# Changes to an antibody Fv directed at a VOC domain-containing protein

The target was a VOC domain-containing protein from the Rhizobium/Agrobacterium group.

Target sequence: MAFESILAGIAVADMQRARVWYSAFFDREPDRVPMATDMEWDFPGGSTVQVFKDEDRAGSSSATLVPDDLDAELARLAELGHQPKERSSGKFEVAIFEDMDGNRLVLAEPA

Starting Fv, numbered sequentially along each chain: VH: EVQLVQSGAEVKKPGSSVKVSCKASGGTFSTAVINWVRQAPGQGLEWMGGILPFDDTTNYAQKFQGRVTITADESTSTAYMELSSLRSEDTAVYFCARDEYSGGLRFDIWGQGTMVTVSS VL: QSVLTQPPSASGTPGLRVTISCSGSSSNNISRLVNWYQHLPGTAPKLLIHSNDKRPSGVPDRFSGSKSGTSASLAISGLQSEDEADYYCAAVDLSLYELVFGGGTKLTVL

The two are predicted to dock like this:
């Protein structure tokens, strides 16, 4: 039996603060909130980011996101006061952000 | 059909406390954030804080930190807002409002409001 | 002092269009997801627009919202006498994790 989809899990300590942070970061509300400790954003191609409460693991998650226009997303995030913690250039343009718990959100675009 | 019904109007003296109730019916209580918003006479709307009843997580506006306590009782589907050390400027209509985790604090259902008057 | 600035009043003619603005300072870290509320005195506020431009079920399509940068706008077309009310924009202060309402705009229908 083949797997049909994937959800990338991001552990956070406080769901209300995470709701605010991730709705601003993704520029939209969650697509679903299946339970009080779990909220999800869907992306093209059938992938999903699942933000969930787990105080013990908060801050240890990482996800790579591929924007349709990295410069546009960086400009939007800068207006919100979000600056990347790291930037690099090469075969990929990369910007790394941290959420309120220290989880790493990596934006990558092929050069 | 989701409804929020609040307790009745109150008259209080300066320095006392008030506790306003907000009873939810016709929907999921524990997984929605119940928020409190007030409006003083001639003033705008002001968010005070909210609670997620599932795990009792609270978030308070900095202005009210230390004076406001928001609680929830899942067995009665009722949220409470208690404001202490009342002053005359706390005279206002107090509303509860529901947010179904819709990001950015979207308040789709509101209680009818509770008038609290603080006077000597 | 609200970090979301609205004109304190606006007026419009029945059948025409009115626009109410809401501005945030770039230094305030205000979210790009702006909500709009209608408040008729003596009643509970009503959600008109969420997520900048989305109408909840039951809100007439003559209400519309838009946002560009730190500025948001509520437009009411086909203005009716019952639209006379106070209108509030709201967003999240991302540094404090708090909901912030604008100061409100009193709309008069002439």
């Amino acid at each position: 039996m083949a797997f049909e989809s994937i959800l990338a899990g991001i552990a956070v300590a406080d769901m209300q603060r995470a709701r605010v942070w991730y709705s601003a970061f993704f520029d939209r509300e969650p697509d679903r909130v299946p339970m009080a400790t779990d909220m999800e954003w869907d992306f093209p191609g059938g992938s999903t980011v699942q933000v969930f409460k787990d105080e013990d693991r908060a801050g240890s998650s990482s996800a790579t996101l591929v924007p349709d226009d990295l410069d546009a997303e960086l400009a939007r995030l800068a207006e919100l006061g979000h600056q990347p913690k790291e930037r690099s250039s090469g075969k990929f343009e990369v910007a790394i952000f941290e959420d309120m718990d220290g989880n790493r959100l990596v934006l990558a675009e092929p050069a | 059909e989701v409804q929020l019904v609040q307790s009745g109007a109150e008259v209080k003296k300066p320095g006392s406390s008030v506790k306003v109730s907000c009873k939810a019916s016709g929907g999921t209580f524990s997984t929605a954030v119940i928020n409190w918003v007030r409006q003083a006479p001639g003033q705008g709307l002001e968010w005070m804080g909210g609670i997620l009843p599932f795990d009792d997580t609270t978030n308070y506006a900095q202005k009210f930190q230390g004076r406001v306590t928001i609680t929830a009782d899942e067995s009665t589907s009722t949220a409470y807002m208690e404001l202490s050390s009342l002053r005359s400027e706390d005279t206002a209509v107090y509303f509860c409002a529901r947010d179904e985790y819709s990001g950015g604090l979207r308040f789709d259902i509101w209680g009818q409001g509770t008038m609290v008057t603080v006077s000597s | 002092q609200s970090v979301l600035t609205q004109p304190p009043s606006a007026s419009g003619t029945p059948g025409l269009r009115v626009t109410i603005s809401c501005s945030g300072s770039s230094s305030n870290n205000i979210s790009r997801l702006v909500n709009w509320y209608q408040h008729l005195p003596g009643t509970a506020p009503k959600l008109l627009i969420h997520s900048n431009d989305k109408r909840p079920s039951g809100v007439p399509d003559r209400f519309s919202g838009s946002k560009s940068g730190t500025s948001a706008s509520l437009a009411i077309s086909g203005l009716q006498s019952e639209d006379e009310a106070d209108y509030y924009c709201a967003a999240v202060d991302l540094s404090l994790y708090e909901l912030v309402f604008g100061g409100g705009t009193k709309l008069t229908v002439l």

All structures and binding outcomes described here were computed rather than measured.

## Heavy V33H, Y101D and S102V

The first design combined heavy V33H in CDR-H1 with heavy Y101D and S102V in CDR-H3. Heavy V33 had rested against target Q16. Heavy Y101 had made a backbone hydrogen bond to target R19 and lain against target V33, while heavy S102 had only grazed target R19, E29 and P30.

Together the changes made predicted binding stronger, and all three were carried forward. Heavy D101 formed a salt bridge with target R19, and heavy V102 made a backbone hydrogen bond to that arginine while packing against target M15, V33 and A36. Heavy H33 only brushed target Q16, and heavy N59 gained a hydrogen bond to target D14. Charge pairing beside a new nonpolar contact probably helped, although no change was tested alone.

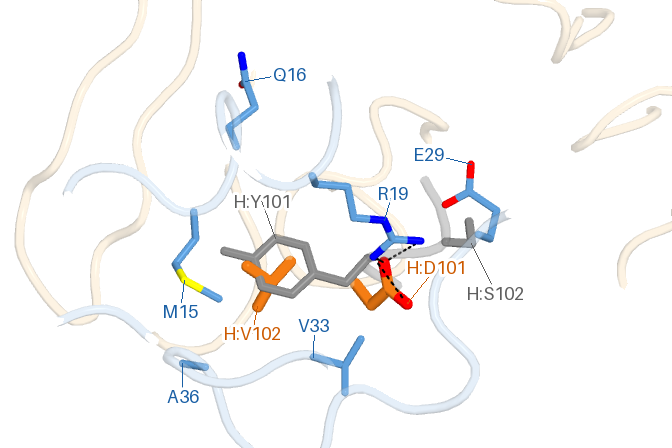
Heavy Y101D and S102V near target M15, R19, V33 and A36, with old side chains in gray, new ones in orange and target residues in blue. Dashes in these pictures mark polar contacts in a single prediction; the text goes by what most predictions agree on, which may be fewer bonds.

## Heavy L52Y, D101Y and R106Y

Heavy L52Y, D101Y and R106Y placed tyrosines in CDR-H2 and CDR-H3. Heavy L52 had scarcely reached target A36, whereas heavy D101 and R106 had formed salt bridges with target R19 and E29, respectively.

The modelled interaction with the target suffered greatly, and the changes were discarded. Heavy Y52 hydrogen-bonded to the backbone of target A36, heavy Y101 made a backbone hydrogen bond to target R19, and heavy Y106 lay against target E29. These neutral contacts apparently could not replace the salt bridges.

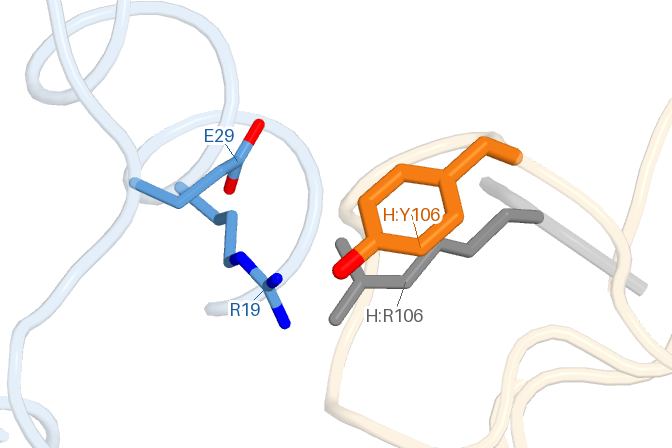
Heavy R106Y beside target R19 and E29.

## Heavy L105P and R106I, light Y97V

This design joined heavy L105P and R106I to light Y97V. In CDR-H3, heavy L105 had contacted target Q16, and heavy R106 had paired with target E29 despite lying near the like charge of target R19. Light Y97, in CDR-L3, had covered target R17, V20, W21 and M100.

Grafting these changes onto the best design so far greatly loosened its predicted grip, and they were dropped. No reliable bound arrangement emerged, so new contacts could not be assigned. A backbone constrained by proline, a lost charge or the missing aromatic ring could each have contributed.

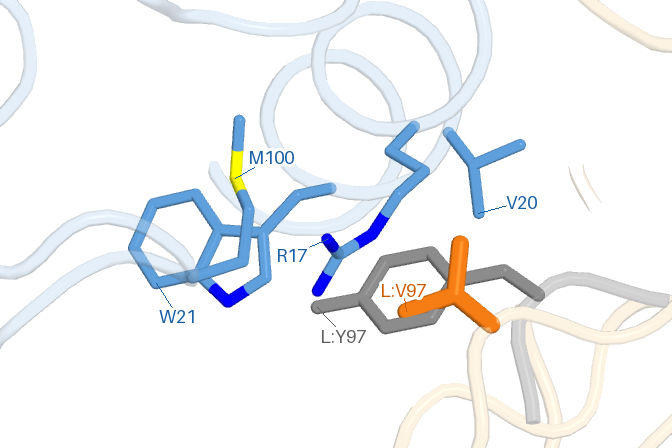
Light Y97V with target R17, V20, W21 and M100.

## Heavy N35L, D55E and G103L

Heavy N35L, D55E and G103L altered each heavy-chain CDR in turn. Heavy N35 had made no consistent target contact, heavy D55 had formed a salt bridge with target K53, and heavy G103 had skimmed target Q16 and R19.

On this prediction, the changes would have made binding far weaker, and none was kept. The Fv could not be placed on the target with confidence. Glutamate preserved the negative charge, so its extra length, or the bulk of either leucine, may have disturbed the fit.

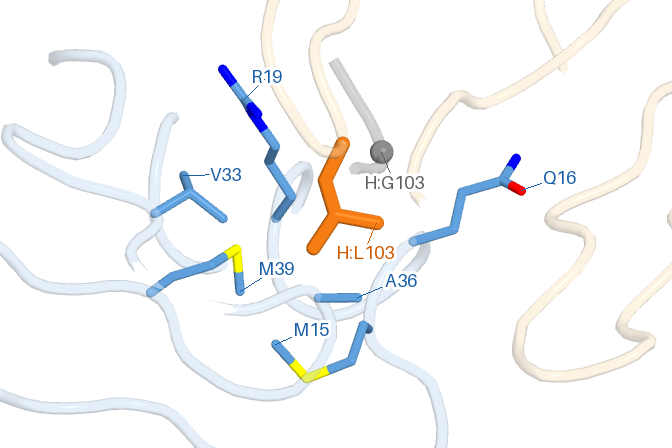
Heavy G103L among target M15, Q16, R19, V33, A36 and M39.

## Heavy D55T

The single change heavy D55T put a neutral hydroxyl-bearing side chain in place of the CDR-H2 aspartate that had paired with target K53.

The prediction placed this design far below the best design so far, and the aspartate stayed. Although no dependable complex was obtained, the loss could here be traced to one position. The simplest inference was that the interface relied on the salt bridge, which threonine cannot form.

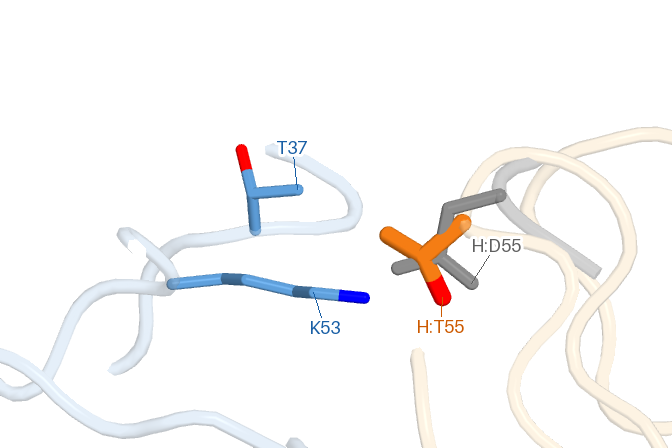
Heavy D55T laid onto the earlier design's pose, with target T37 and K53.

## Light L33F

The binder was next changed by light L33F in CDR-L1, where the leucine had rested against target E29 in the best design so far.

What followed was an enhancement of predicted binding, and the change was carried forward. Light F33 packed against target S23, D27 and R28, at the end of a helix and in the adjoining loop. Even polar residues offer backbone and methylene surface, and the broad ring probably covered it better than leucine had.

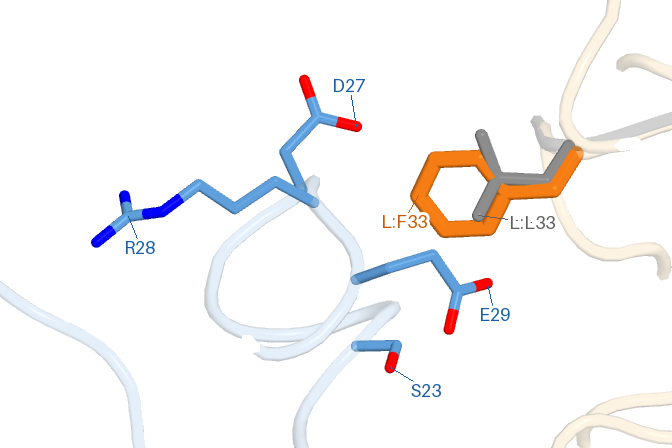
Light L33F with target S23, D27, R28 and E29.

## Light N29R

Light N29R introduced a long, positively charged side chain into CDR-L1, where the asparagine had no persistent contact with the target at this stage.

The change made predicted binding essentially no different and was not adopted. The arginine likewise found no steady partner, which was consistent with the outcome.

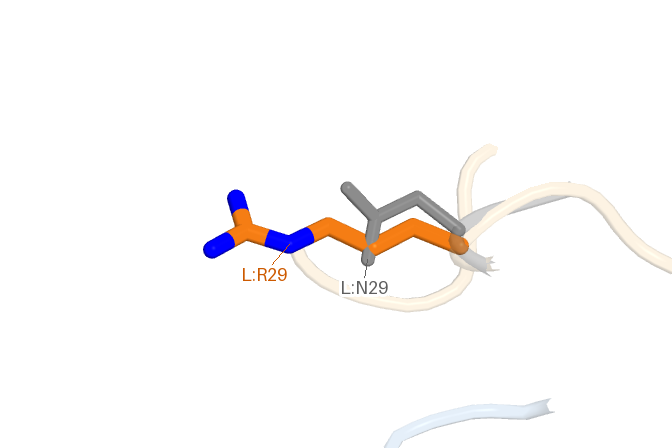
Light N29R, with no target residue close enough to be drawn.

## Heavy T31D and F54L, light N29R

Light N29R was then combined with heavy T31D in CDR-H1 and heavy F54L in CDR-H2. Heavy T31 had lain against target A36 and heavy F54 against target A36 and T37, while light N29 had lacked a stable contact.

The computed interaction benefited, and this became the best design so far. Light R29 now reached target L80 and G81, whereas heavy D31 and L54 only grazed the former partners of those positions. Heavy D101 gained packing against target R19 and V33, and the salt bridge from heavy R106 to target E29, absent from the preceding best model, reappeared. Since light N29R alone had been neutral, the heavy-chain changes may have let the Fv settle differently, but their separate effects were unresolved.

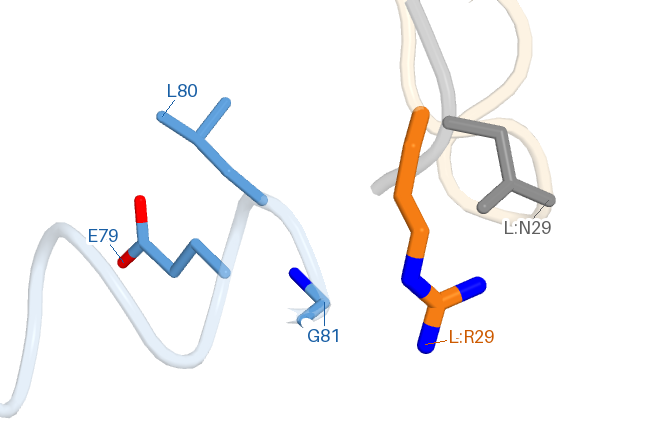
Light N29R with target E79, L80 and G81.

## Light V92H

Light V92H replaced a small CDR-L3 side chain that had sat against V20 in a target helix.

Adding it to the best design so far loosened the predicted grip, so valine was retained. Light H92 still contacted target V20, but heavy H33 and L105 lost their packing against target Q16, even as CDR-H2 gained contacts. The larger, more polar ring may have suited this hydrophobic spot poorly and shifted the neighbouring loops.

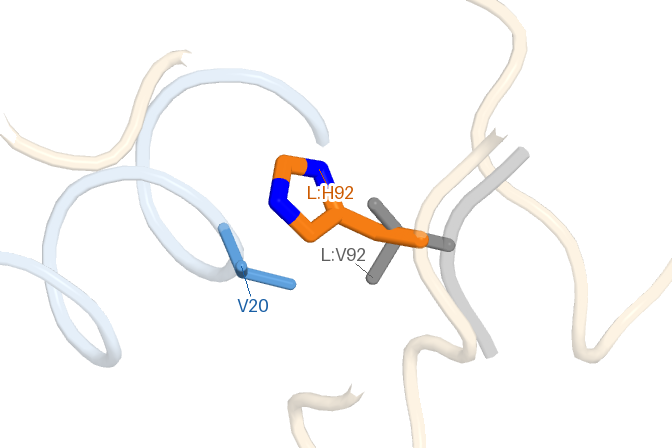
Light V92H beside target V20.

## Heavy D55W and L105S, light V92I

This design carried heavy D55W, heavy L105S and light V92I. Heavy D55 had paired with target K53, heavy L105 had contacted target Q16, and light V92 had contacted target V20.

By the prediction, the combination would have made binding much weaker, and it was set aside. The bound orientation was too uncertain to interpret. Loss of the aspartate was a plausible cause, given heavy D55T, so little could be concluded about the other two changes.

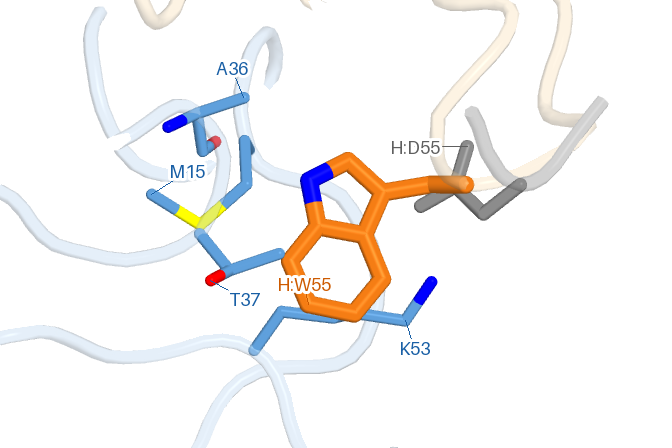
Heavy D55W laid onto the earlier design's pose, with target M15, A36, T37 and K53.

## Heavy D31M, light L94V and Y97W

Heavy D31M was made alongside light L94V and Y97W in CDR-L3. Heavy D31 had only brushed target A36. Light L94 had lain against target A24 and L80, and light Y97 against target R17 and V20.

The computation ranked this design far below the best design so far, and it was not pursued. No trustworthy complex was available to explain why. Shortening one side chain and enlarging another may have spoiled the fit of CDR-L3 against the target helices.

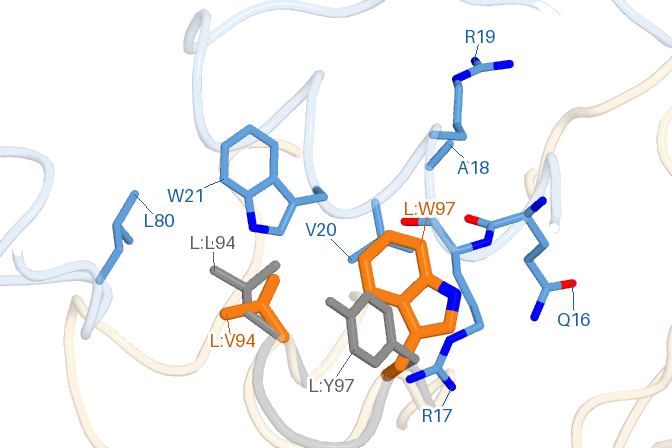
Light Y97W and L94V laid onto the earlier design's pose, near target R17, V20, W21 and L80.

## Heavy D55A, light R29K and F33S

The binder was changed by heavy D55A, light R29K and light F33S. Heavy D55 had bridged to target K53, light R29 had contacted target L80 and G81, and light F33 had covered target S23, D27 and R28.

A severe impairment of predicted binding followed, and the changes were abandoned. The model gave no convincing placement of the Fv. Both the aspartate and the phenylalanine had been favored in single-change comparisons, so removing either could have contributed.

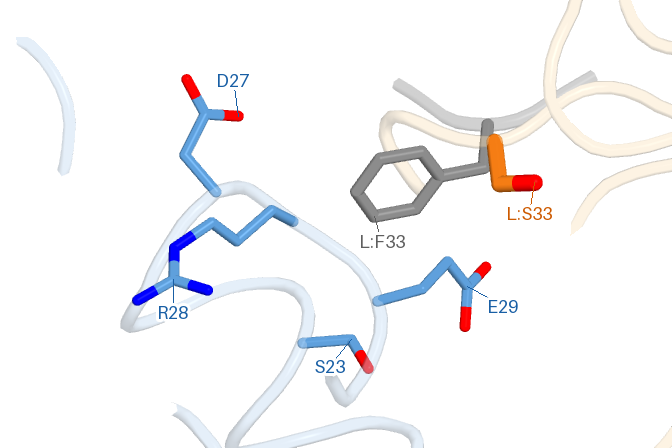
Light F33S laid onto the earlier design's pose, with target S23, D27, R28 and E29.

## Heavy H33V and V102S, light F33L

Heavy H33V, heavy V102S and light F33L restored three starting residues. Heavy H33 had by now packed against target Q16. Heavy V102 had contacted target V33 and A36 and made a backbone hydrogen bond to target R19, while light F33 had lain across target S23, D27 and R28.

The reversions made predicted binding far weaker and were not kept. Heavy V33 still met target Q16, but heavy S102 and light L33 made only glancing contacts. Heavy D101, though unchanged, lost its salt bridge to target R19, which suggested that the adjacent valine had helped to position it.

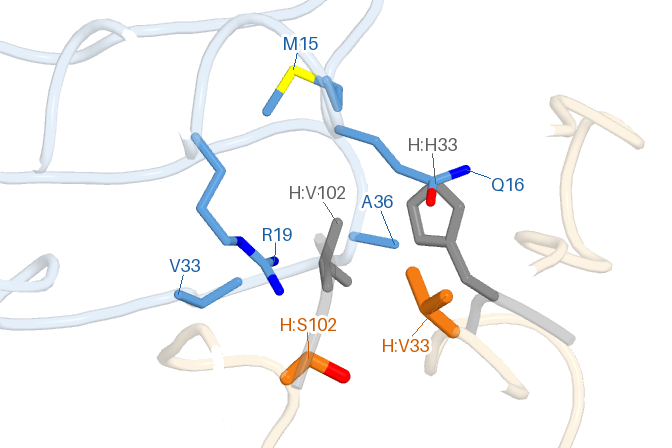
Heavy V102S and H33V with target M15, Q16, R19, V33 and A36.

## Heavy L52D, light R29P and L94F

This design combined heavy L52D with light R29P and L94F. Heavy L52 had grazed target A36, light R29 had contacted target L80 and G81, and light L94 had rested against target A24 and L80.

The predicted interaction suffered badly, and the best design so far stood. Yet heavy D52 formed a salt bridge with target K53, light P29 still met target L80, and light F94 contacted target V20, A24 and L80. Heavy H33 lost its packing against target Q16, as did light F33 against target D27, but the contacts did not explain so large a decline.

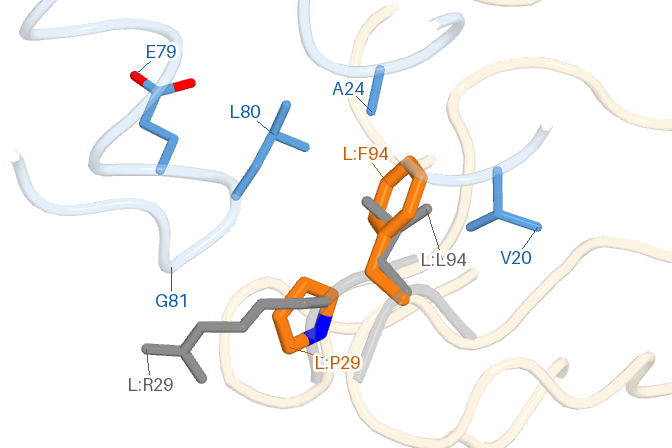
Light L94F and R29P with target V20, A24, E79, L80 and G81.

## Heavy N59Y

Heavy N59Y replaced a CDR-H2 asparagine that had hydrogen-bonded to target D14 and lain against target Q16 and R17.

Grafting it onto the best design so far sharply loosened the modelled grip, and it was rejected. Heavy Y59 retained only the contact with target Q16. The compact amide had probably placed a hydrogen-bond donor beside target D14 in a way that the longer tyrosine could not.

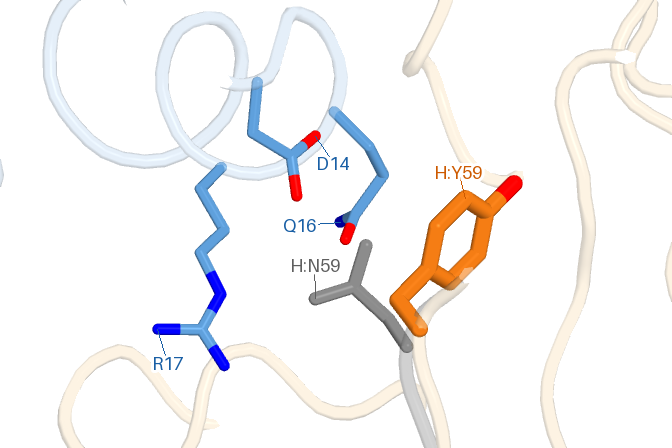
Heavy N59Y with target D14, Q16 and R17.

## Heavy T31D, V33H, F54L, Y101D and S102V with light N29R and L33F

The best design overall carried these seven changes. It was predicted to bind far better than the starting Fv, through a confidently modelled interface.

Final sequence: VH: EVQLVQSGAEVKKPGSSVKVSCKASGGTFSDAHINWVRQAPGQGLEWMGGILPLDDTTNYAQKFQGRVTITADESTSTAYMELSSLRSEDTAVYFCARDEDVGGLRFDIWGQGTMVTVSS VL: QSVLTQPPSASGTPGLRVTISCSGSSSNRISRFVNWYQHLPGTAPKLLIHSNDKRPSGVPDRFSGSKSGTSASLAISGLQSEDEADYYCAAVDLSLYELVFGGGTKLTVL

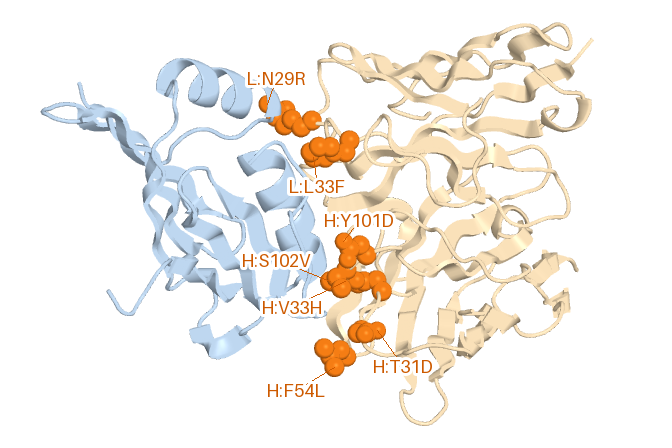
The final complex, with the target in pale blue, the binder in pale orange and side chains that differ from the start as orange spheres.

On the heavy chain, the predictions favored complementary charges: aspartates at 55 and 101 for target K53 and R19, and arginine at 106 for target E29. They also favored a compact hydrogen-bonding amide at heavy 59 for target D14 and a small hydrophobic side chain at heavy 102 against target V33 and A36. Heavy H33 and L105 packed against target Q16.

On the light chain, the preferred design relied largely on fitted packing. It placed an aromatic ring at 33 over target S23, D27 and R28, and light V92, L94 and Y97 across the helical surface formed by target R17, V20, A24 and L80. Light R29 reached target L80 and G81, while light R32, which was never varied, paired with target D27 and E79.

Single changes gave the clearest evidence on what to avoid: the predictions disfavored neutralizing heavy D55, putting a large ring at heavy 59, or placing a bulkier polar residue at light 92. Designs that replaced the CDR-H3 charges or resized light L94 or Y97 were also predicted to bind far more weakly, although those changes were only examined in combination.